The surface this nanobody covers on VapC45 PIN like domain-containing protein is formed by helices and a neighbouring loop, where acidic side chains lie among nonpolar ones. All structures and binding outcomes here are computational estimates, and none has been measured.

The target sequence: MIIGFDYWQVLSHYPDEISTLEAALFQDHETHFISAVGNSRRGSVTAEVLKIIPEFDPENVHEVVFKHARESPELKLAKCKELGITMFFDDRTDVVDLLNQNGVLAFRVPRKKRGQSDIDAERK

The starting binder: DVQLVESGGGLVQPGGSLRLSCAASESISSIKNIAWYRQGPGEQRELVAVIYKDYPPKYADSVKGRFTISRDNAKNMVYLLMSNLRPEDTAVYYCNRGRGEPWGQGTQVTVSS

Co-folded model of the target and the binder:
């Protein structure tokens, strides 16, 4: 299978769980990260993935650039079709619903509320 | 399918330098990433450096600024140049594609006065 993961609210907020799952799936499957980014944040997601999974192939990290955030579900679907992804993990209900309607088995990852330590780190 | 063989280890004094070699059995120009790992006595194997096809190399914080990973596609070699060596760099060093690939015998690096 070819399996995809979102970065934001997926690997970013569940780094231990998602990296462990990705590593297990990678044994027998092809894995990718797909993140929708605004133009001002282009090129940042690969570096973030490699902080958590240094052995990950940076060629398998994909940024889809949106002008408006509402474009994100269709841009992610198009990338999934391009790569032949048949399973995907995302926190957004609109993405998951669109993918499931279009032949990609999508799983919703619960959005994680920011913990007190995350709030403290931002104030520093 | 691809076999990686480590060499170039040895005994060196603190502050010294050493270059490790990783010889590949097939062309490395198509291999996307190769990494160096190390394992000290009774320790878990840890990532040291990764070289990618088209991305800047990454280093463990403990070796950043002291170690340099490089590749020579013509010779099918990946190198780890270790400078300013410290006793804590003492380990068996392995090169591997990672992610479930079989480990070689490694090459011993010993940093001692």
């Amino acid at each position: 299978m070819i399996i995809g993961f979102d970065y934001w609210q997926v690997l970013s907020h569940y780094p231990d769980e998602i990296s462990t799952l990705e590593a297990a799936l990678f044994q027998d499957h092809e894995t990718h990260f797909i993140s929708a980014v605004g133009n001002s944040r282009r090129g940042s997601v690969t570096a973030e993935v490699l902080k958590i999974i240094p052995e990950f192939d940076p060629e398998n990290v994909h940024e889809v650039v949106f002008k408006h955030a509402r474009e994100s579900p269709e841009l992610k679907l198009a990338k999934c079709k391009e790569l032949g992804i048949t399973m995907f993990f995302d926190d957004r209900t609109d993405v998951v619903d669109l993918l499931n309607q279009n032949g990609v088995l999508a799983f919703r990852v619960p959005r994680k509320k920011r913990g007190q330590s995350d709030i403290d780190a931002e104030r520093k | 399918d691809v076999q990686l063989v480590e060499s170039g280890g040895g005994l060196v004094q603190p502050g010294g330098s050493l270059r490790l070699s990783c010889a590949a059995s097939e062309s490395i120009s198509s291999i996307k990433n190769i990494a160096w790992y190390r394992q000290g006595p009774g320790e878990q194997r840890e990532l040291v450096a990764v070289i990618y096809k088209d991305y800047p190399p990454k280093y463990a914080d403990s070796v950043k600024g002291r170690f340099t990973i490089s590749r020579d596609n013509a010779k099918n070699m990946v190198y780890l140049l270790m400078s300013n060596l410290r006793p804590e760099d003492t380990a068996v060093y392995y090169c591997n594609r990672g992610r479930g690939e079989p480990w070689g015998q490694g090459t011993q690096v010993t940093v001692s006065s």

Numbering is sequential along each chain and follows no antibody scheme. Each trial is made on the running best and compared with it, and a substitution is carried forward only where stated.

What does N33L do in CDR1, where the binder's asparagine hydrogen-bonds to the backbone of target E55?

Predicted affinity increases, and this becomes the running best. In a shifted pose, L33 rests against target F26 and E55, while binder K32 leaves target D57 and E59 for F26 and H29. The new nonpolar contact may outweigh the lost bonds.

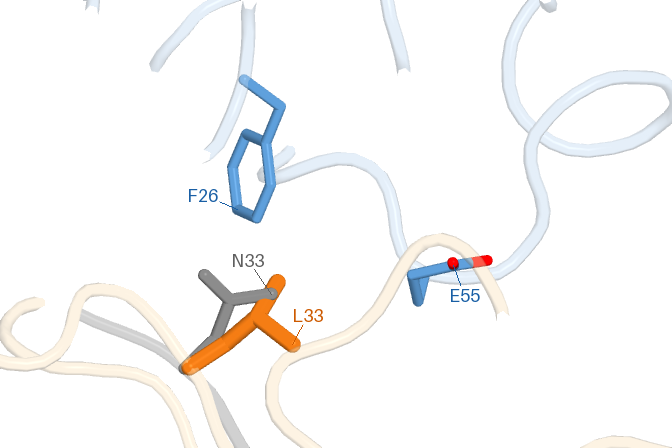
N33L beside target F26 and E55 (blue), with the old side chain (gray) laid onto the pose of the new one (orange). These views use one predicted model apiece and draw its polar contacts as dashes; some don't hold up in repeat predictions, and the text doesn't count them.

CDR3's R99 forms salt bridges with target E22 and E55 and touches A23, F26, I53 and F56, so how does R99H fare?

It underperforms in silico by a wide margin, and no reliable binding arrangement emerges. Histidine is shorter and mostly neutral, so it probably cannot maintain those salt bridges.

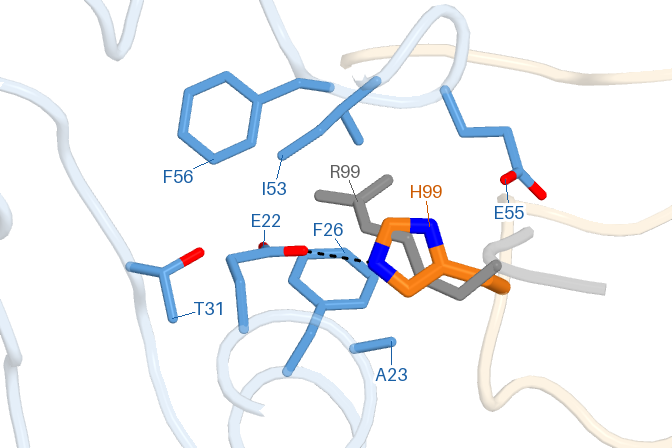
R99H with target residues including E22, F26 and E55.

What follows from V50T, at a CDR2 valine that lies against target E55?

Predicted affinity is far lower. T50 makes no lasting contact, and binder Y52 loses its hold on target F56 and P58, although binder Y37 now meets E55. Threonine is close to valine in shape, which suggests that its hydroxyl is unwelcome here.

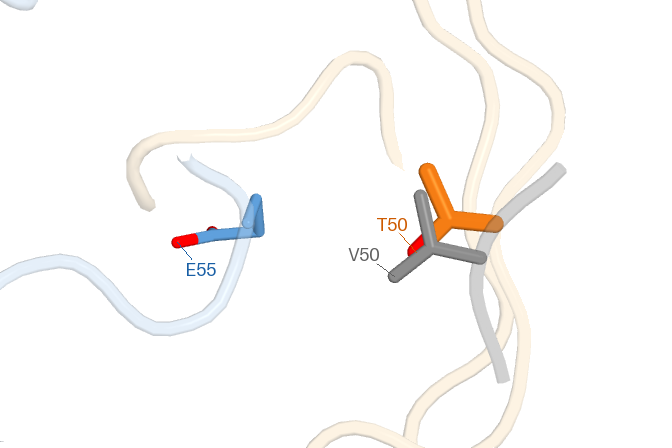
V50T beside target E55.

How does R99F compare, putting an aromatic ring where the binder's arginine pairs with target E22 and E55?

The variant is expected to be a much weaker binder. F99 touches target A23 and E55, but the salt bridges vanish, the binder moves, and its K32 loses hydrogen bonds to the target backbone. Nonpolar contact apparently cannot replace the charge pairing.

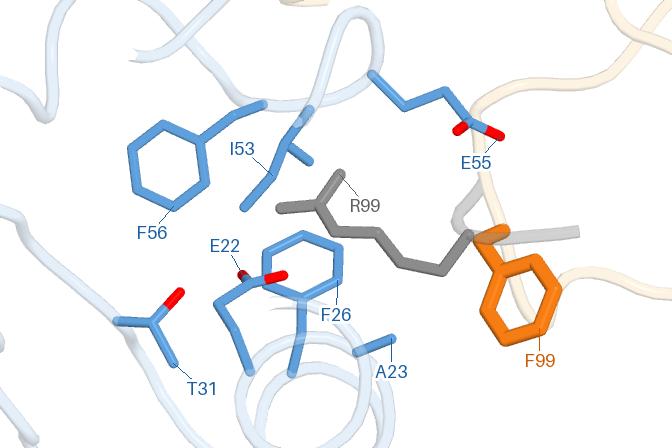
R99F with target residues including E22, A23 and E55.

Binder K32 leans on target F26 and hydrogen-bonds to the backbone of F26 and H29, so what comes of K32L?

Predicted affinity decreases sharply, and the binder cannot be placed with confidence. Leucine's side chain cannot form hydrogen bonds, which this position may need.

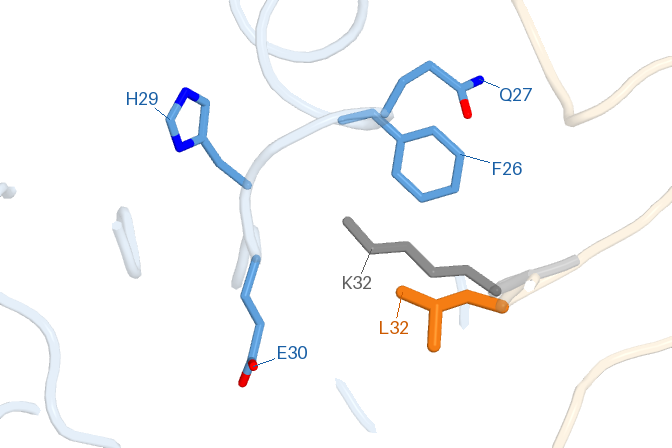
K32L laid onto the earlier pose, near target F26, Q27, H29 and E30.

What about K32S, which replaces that same lysine at target F26 and H29 with a small hydroxyl-bearing side chain?

It outperforms the running best in silico and is kept, giving K32S+N33L. The binder resettles with S32 hydrogen-bonded to target D57 and touching P58 and E59, while its V50 reaches target P54 and its Y52 reaches target L50. A small polar group seems to let CDR1 sit close to the acidic loop.

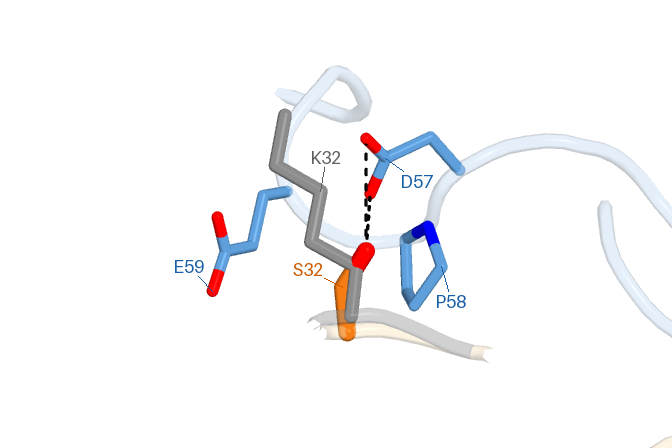
K32S near target D57, P58 and E59, with the old binder laid onto the new pose.

With binder R99 now salt-bridged to target E22 and resting on F26 and E55, what is the effect of R99K?

Predicted affinity is lower. Of those partners, lysine retains only F26. Positive charge alone appears insufficient, perhaps because arginine's longer reach and flat guanidinium group let it pair and pack at once.

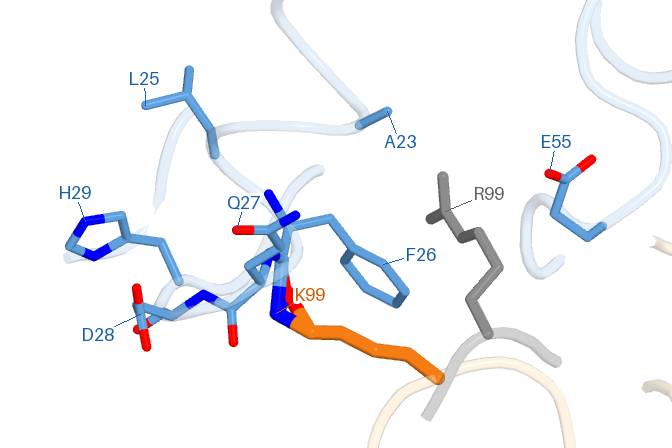
R99K with target residues including A23, F26 and E55.

What happens with S30N, where the binder's CDR1 serine only grazes target E59?

Predicted affinity is essentially unchanged, so serine stays. Asparagine's contact with E59 is just as faint, as might be expected at the rim of an interface.

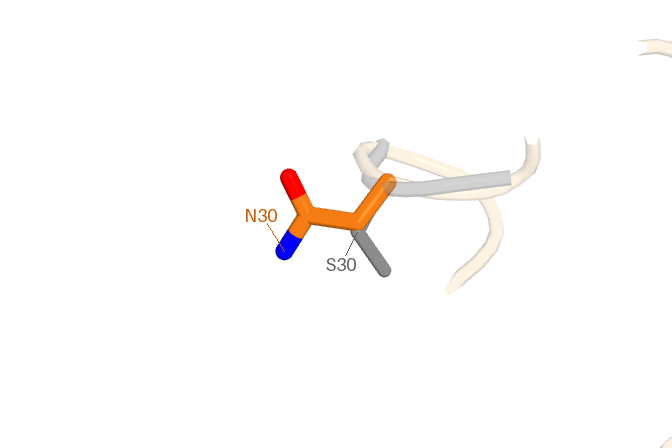
S30N, with no target residue near enough to be drawn.

How does G100Q turn out, at a CDR3 glycine with no consistent target contact?

This design is expected to be a stronger binder, and the running best becomes K32S+N33L+G100Q. Glutamine merely brushes target F26, so the contacts do not readily explain the gain.

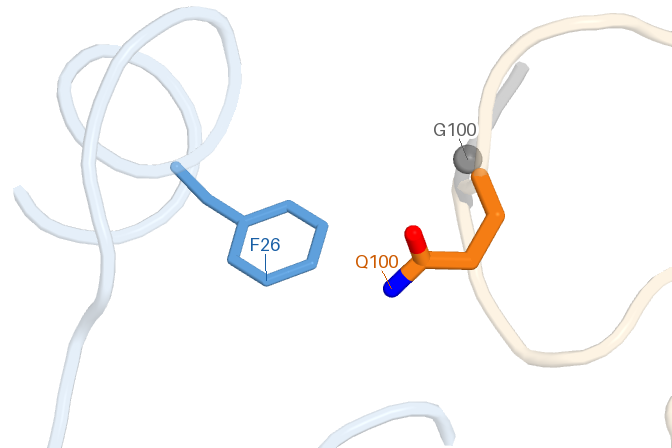
G100Q beside target F26.

Binder L33 now lies against target E55 and D57, so what does the reversion L33N bring?

Predicted affinity decreases. Asparagine recovers its hydrogen bond to the backbone of target E55 and touches P58, but gives up leucine's packing. Together with the first trial, this suggests that nonpolar bulk is worth more here than that bond.

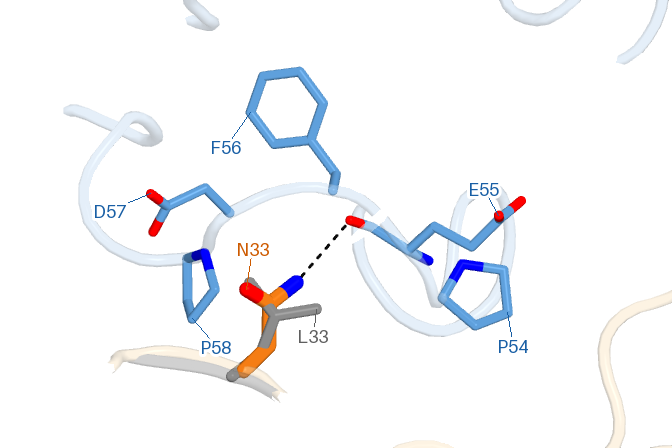
L33N along the target loop from P54 to P58.

What results from Y55N, at a CDR2 tyrosine nestled against target T46, L50 and P58?

The variant underperforms heavily in silico. N55 turns to target D57 and E59, hydrogen-bonding to the former, and in the altered pose binder S32 loses its contacts with that loop. The broad ring probably anchors the binder on a largely nonpolar patch that asparagine cannot cover.

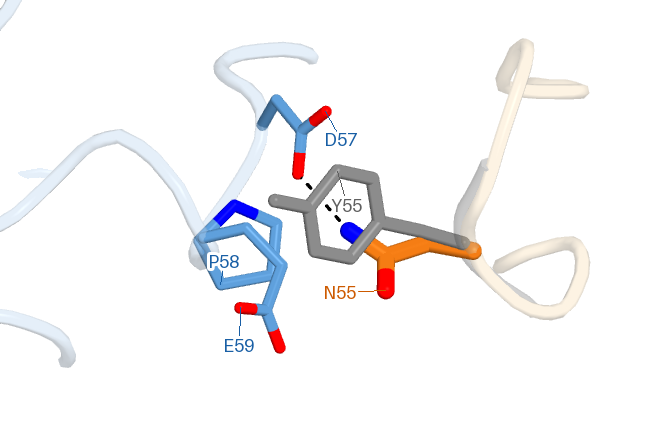
Y55N near target D57, P58 and E59, with the old binder laid onto the new pose.

Where does R99I lead, placing a branched hydrocarbon where the binder's arginine meets target E22, F26 and E55?

Predicted affinity is much lower, and the binder's position on the target becomes uncertain. Isoleucine offers neither charge nor reach toward E22, a likely cause of the loss.

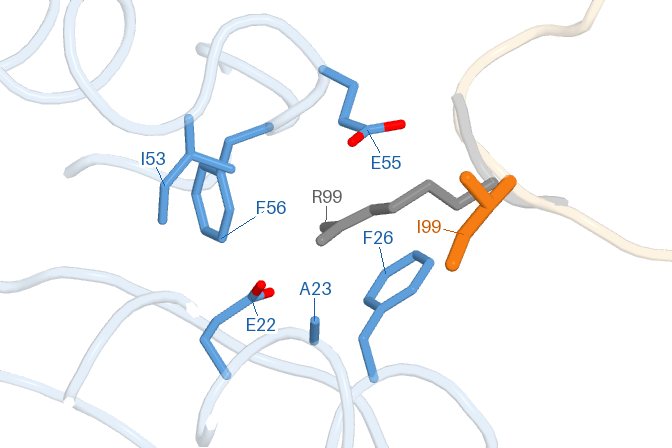
R99I laid onto the earlier pose, near target residues including E22, F26 and E55.

CDR2's K58 rests on target L50 and P54, so how does K58I compare?

It performs about the same in silico, and lysine is retained. Isoleucine touches the same residues, suggesting that lysine contributes through its hydrocarbon stem more than its charge.

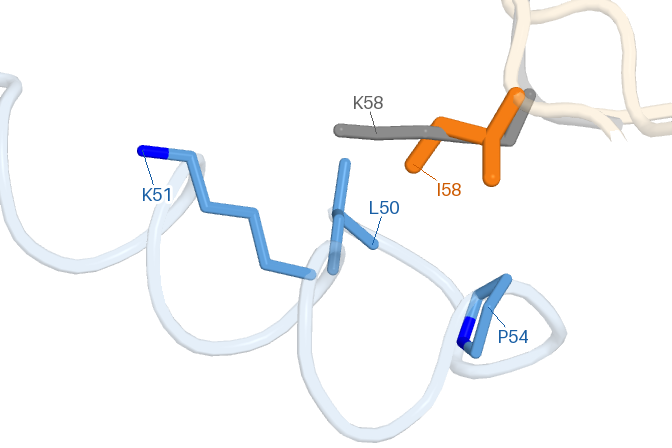
K58I beside target L50, K51 and P54.

What does Y55S do, trading the binder's ring at target T46, L50 and P58 for serine?

A far weaker binder is expected. S55 hydrogen-bonds to target D57, but the ring's contacts disappear and the binder shifts, separating its S32 from the acidic loop. As with asparagine, a new hydrogen bond seems poor compensation for the lost packing.

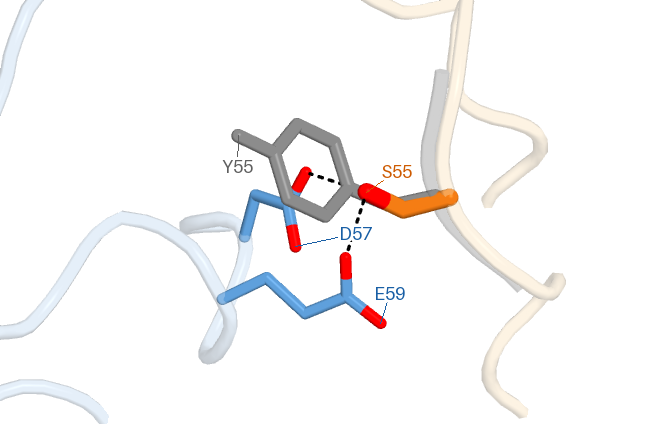
Y55S near target D57 and E59, with the old binder laid onto the new pose.

How does R99Y fare in place of the arginine that engages target E22, F26 and E55?

It underperforms the running best in silico. Tyrosine loses the salt bridge and only skims F26 and E55. Binder K53 gains a salt bridge to target E59 and binder Q100 settles on target F26, which may cushion the loss.

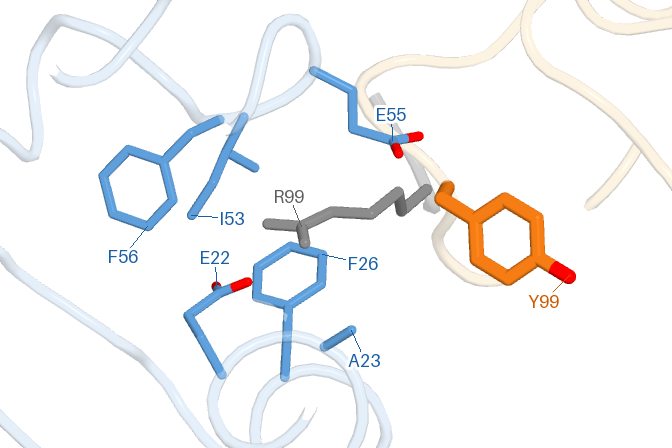
R99Y with target residues including E22, F26 and E55.

What is the effect of G98E, at a CDR3 glycine in faint contact with target F26 and E55?

Predicted affinity decreases. E98 hardly reaches target F26, though binder Q100 now presses against that ring. The contacts offer no clear cause, but an added negative charge near target E55 or reduced backbone freedom could be responsible.

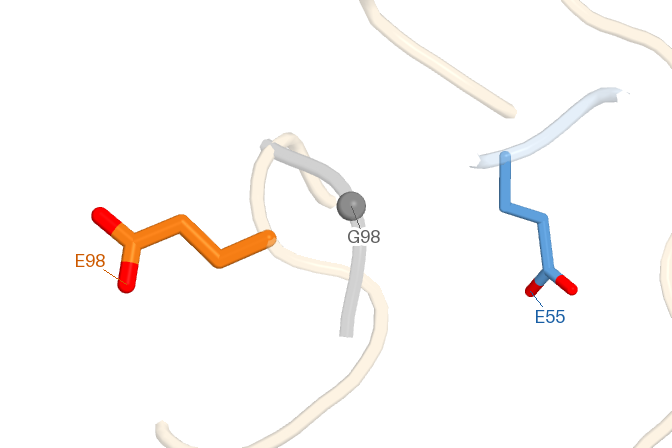
G98E beside target E55.

What happens when R99E reverses the charge of the binder residue that pairs with target E22 and touches F26 and E55?

Predicted affinity decreases steeply. The salt bridge is gone, E99 sits near the similarly charged target E55, and binder Y37 loses its packing against that residue. Repulsion probably compounds the missing attraction.

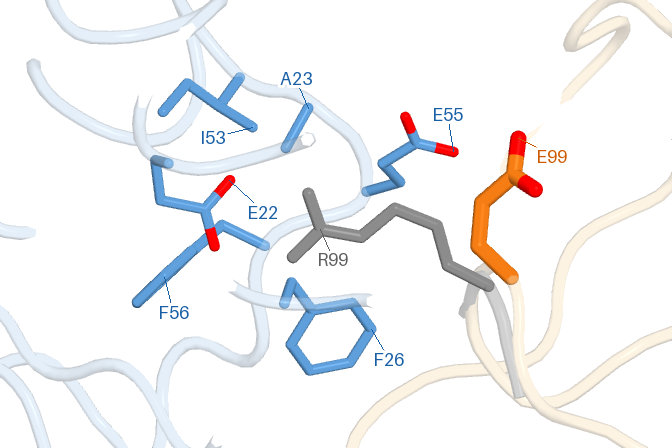
R99E with target residues including E22, F26 and E55.

How does L33I turn out, moving the branch point of the binder side chain that lies on target E55 and D57?

Predicted affinity holds about level, so leucine remains. Isoleucine keeps both contacts, implying that nonpolar bulk matters more here than exact shape.

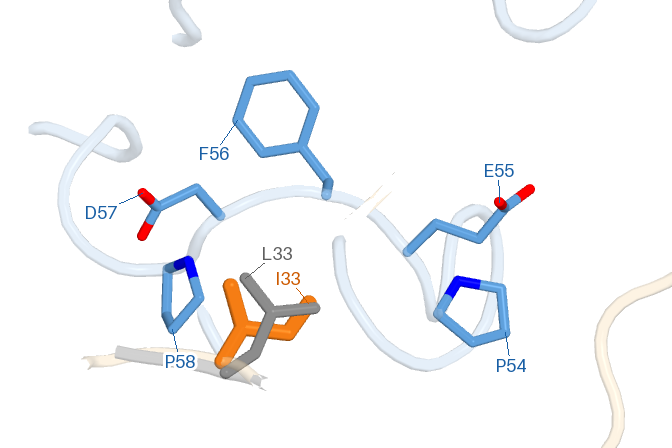
L33I along the target loop from P54 to P58.

The best design overall is K32S+N33L+G100Q. Its interface is modelled with confidence, and its predicted affinity is far higher than that of the starting binder.

Its sequence: DVQLVESGGGLVQPGGSLRLSCAASESISSISLIAWYRQGPGEQRELVAVIYKDYPPKYADSVKGRFTISRDNAKNMVYLLMSNLRPEDTAVYYCNRGRQEPWGQGTQVTVSS

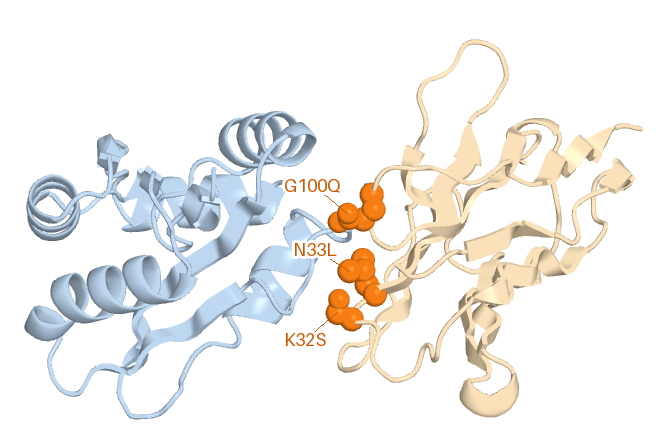
The whole final complex, with the target pale blue, the binder pale orange and the side chains of K32S+N33L+G100Q as orange spheres.

What, then, does this target want from a binder?

The predictions favor arginine at binder position 99, pairing with target E22 and lying across F26 and E55, and tyrosine at binder position 55, covering target T46, L50 and P58. In CDR1 they favor a small hydrogen-bonding serine at 32, facing target D57, and leucine or isoleucine at 33. Glutamine at 100 helps for unclear reasons. Binder L47, V50, Y52 and K58 gather around target P54, and binder Y37 hydrogen-bonds to target E55, though of these only positions 50 and 58 are tested. Binder positions 30 and 58 tolerate the substitutions tried.

On the binder, the predictions argue against replacing R99, even with lysine, and against small polar residues at 55, threonine at 50, leucine at 32, and glutamate at 98 or 99, close to the target's own acidic side chains.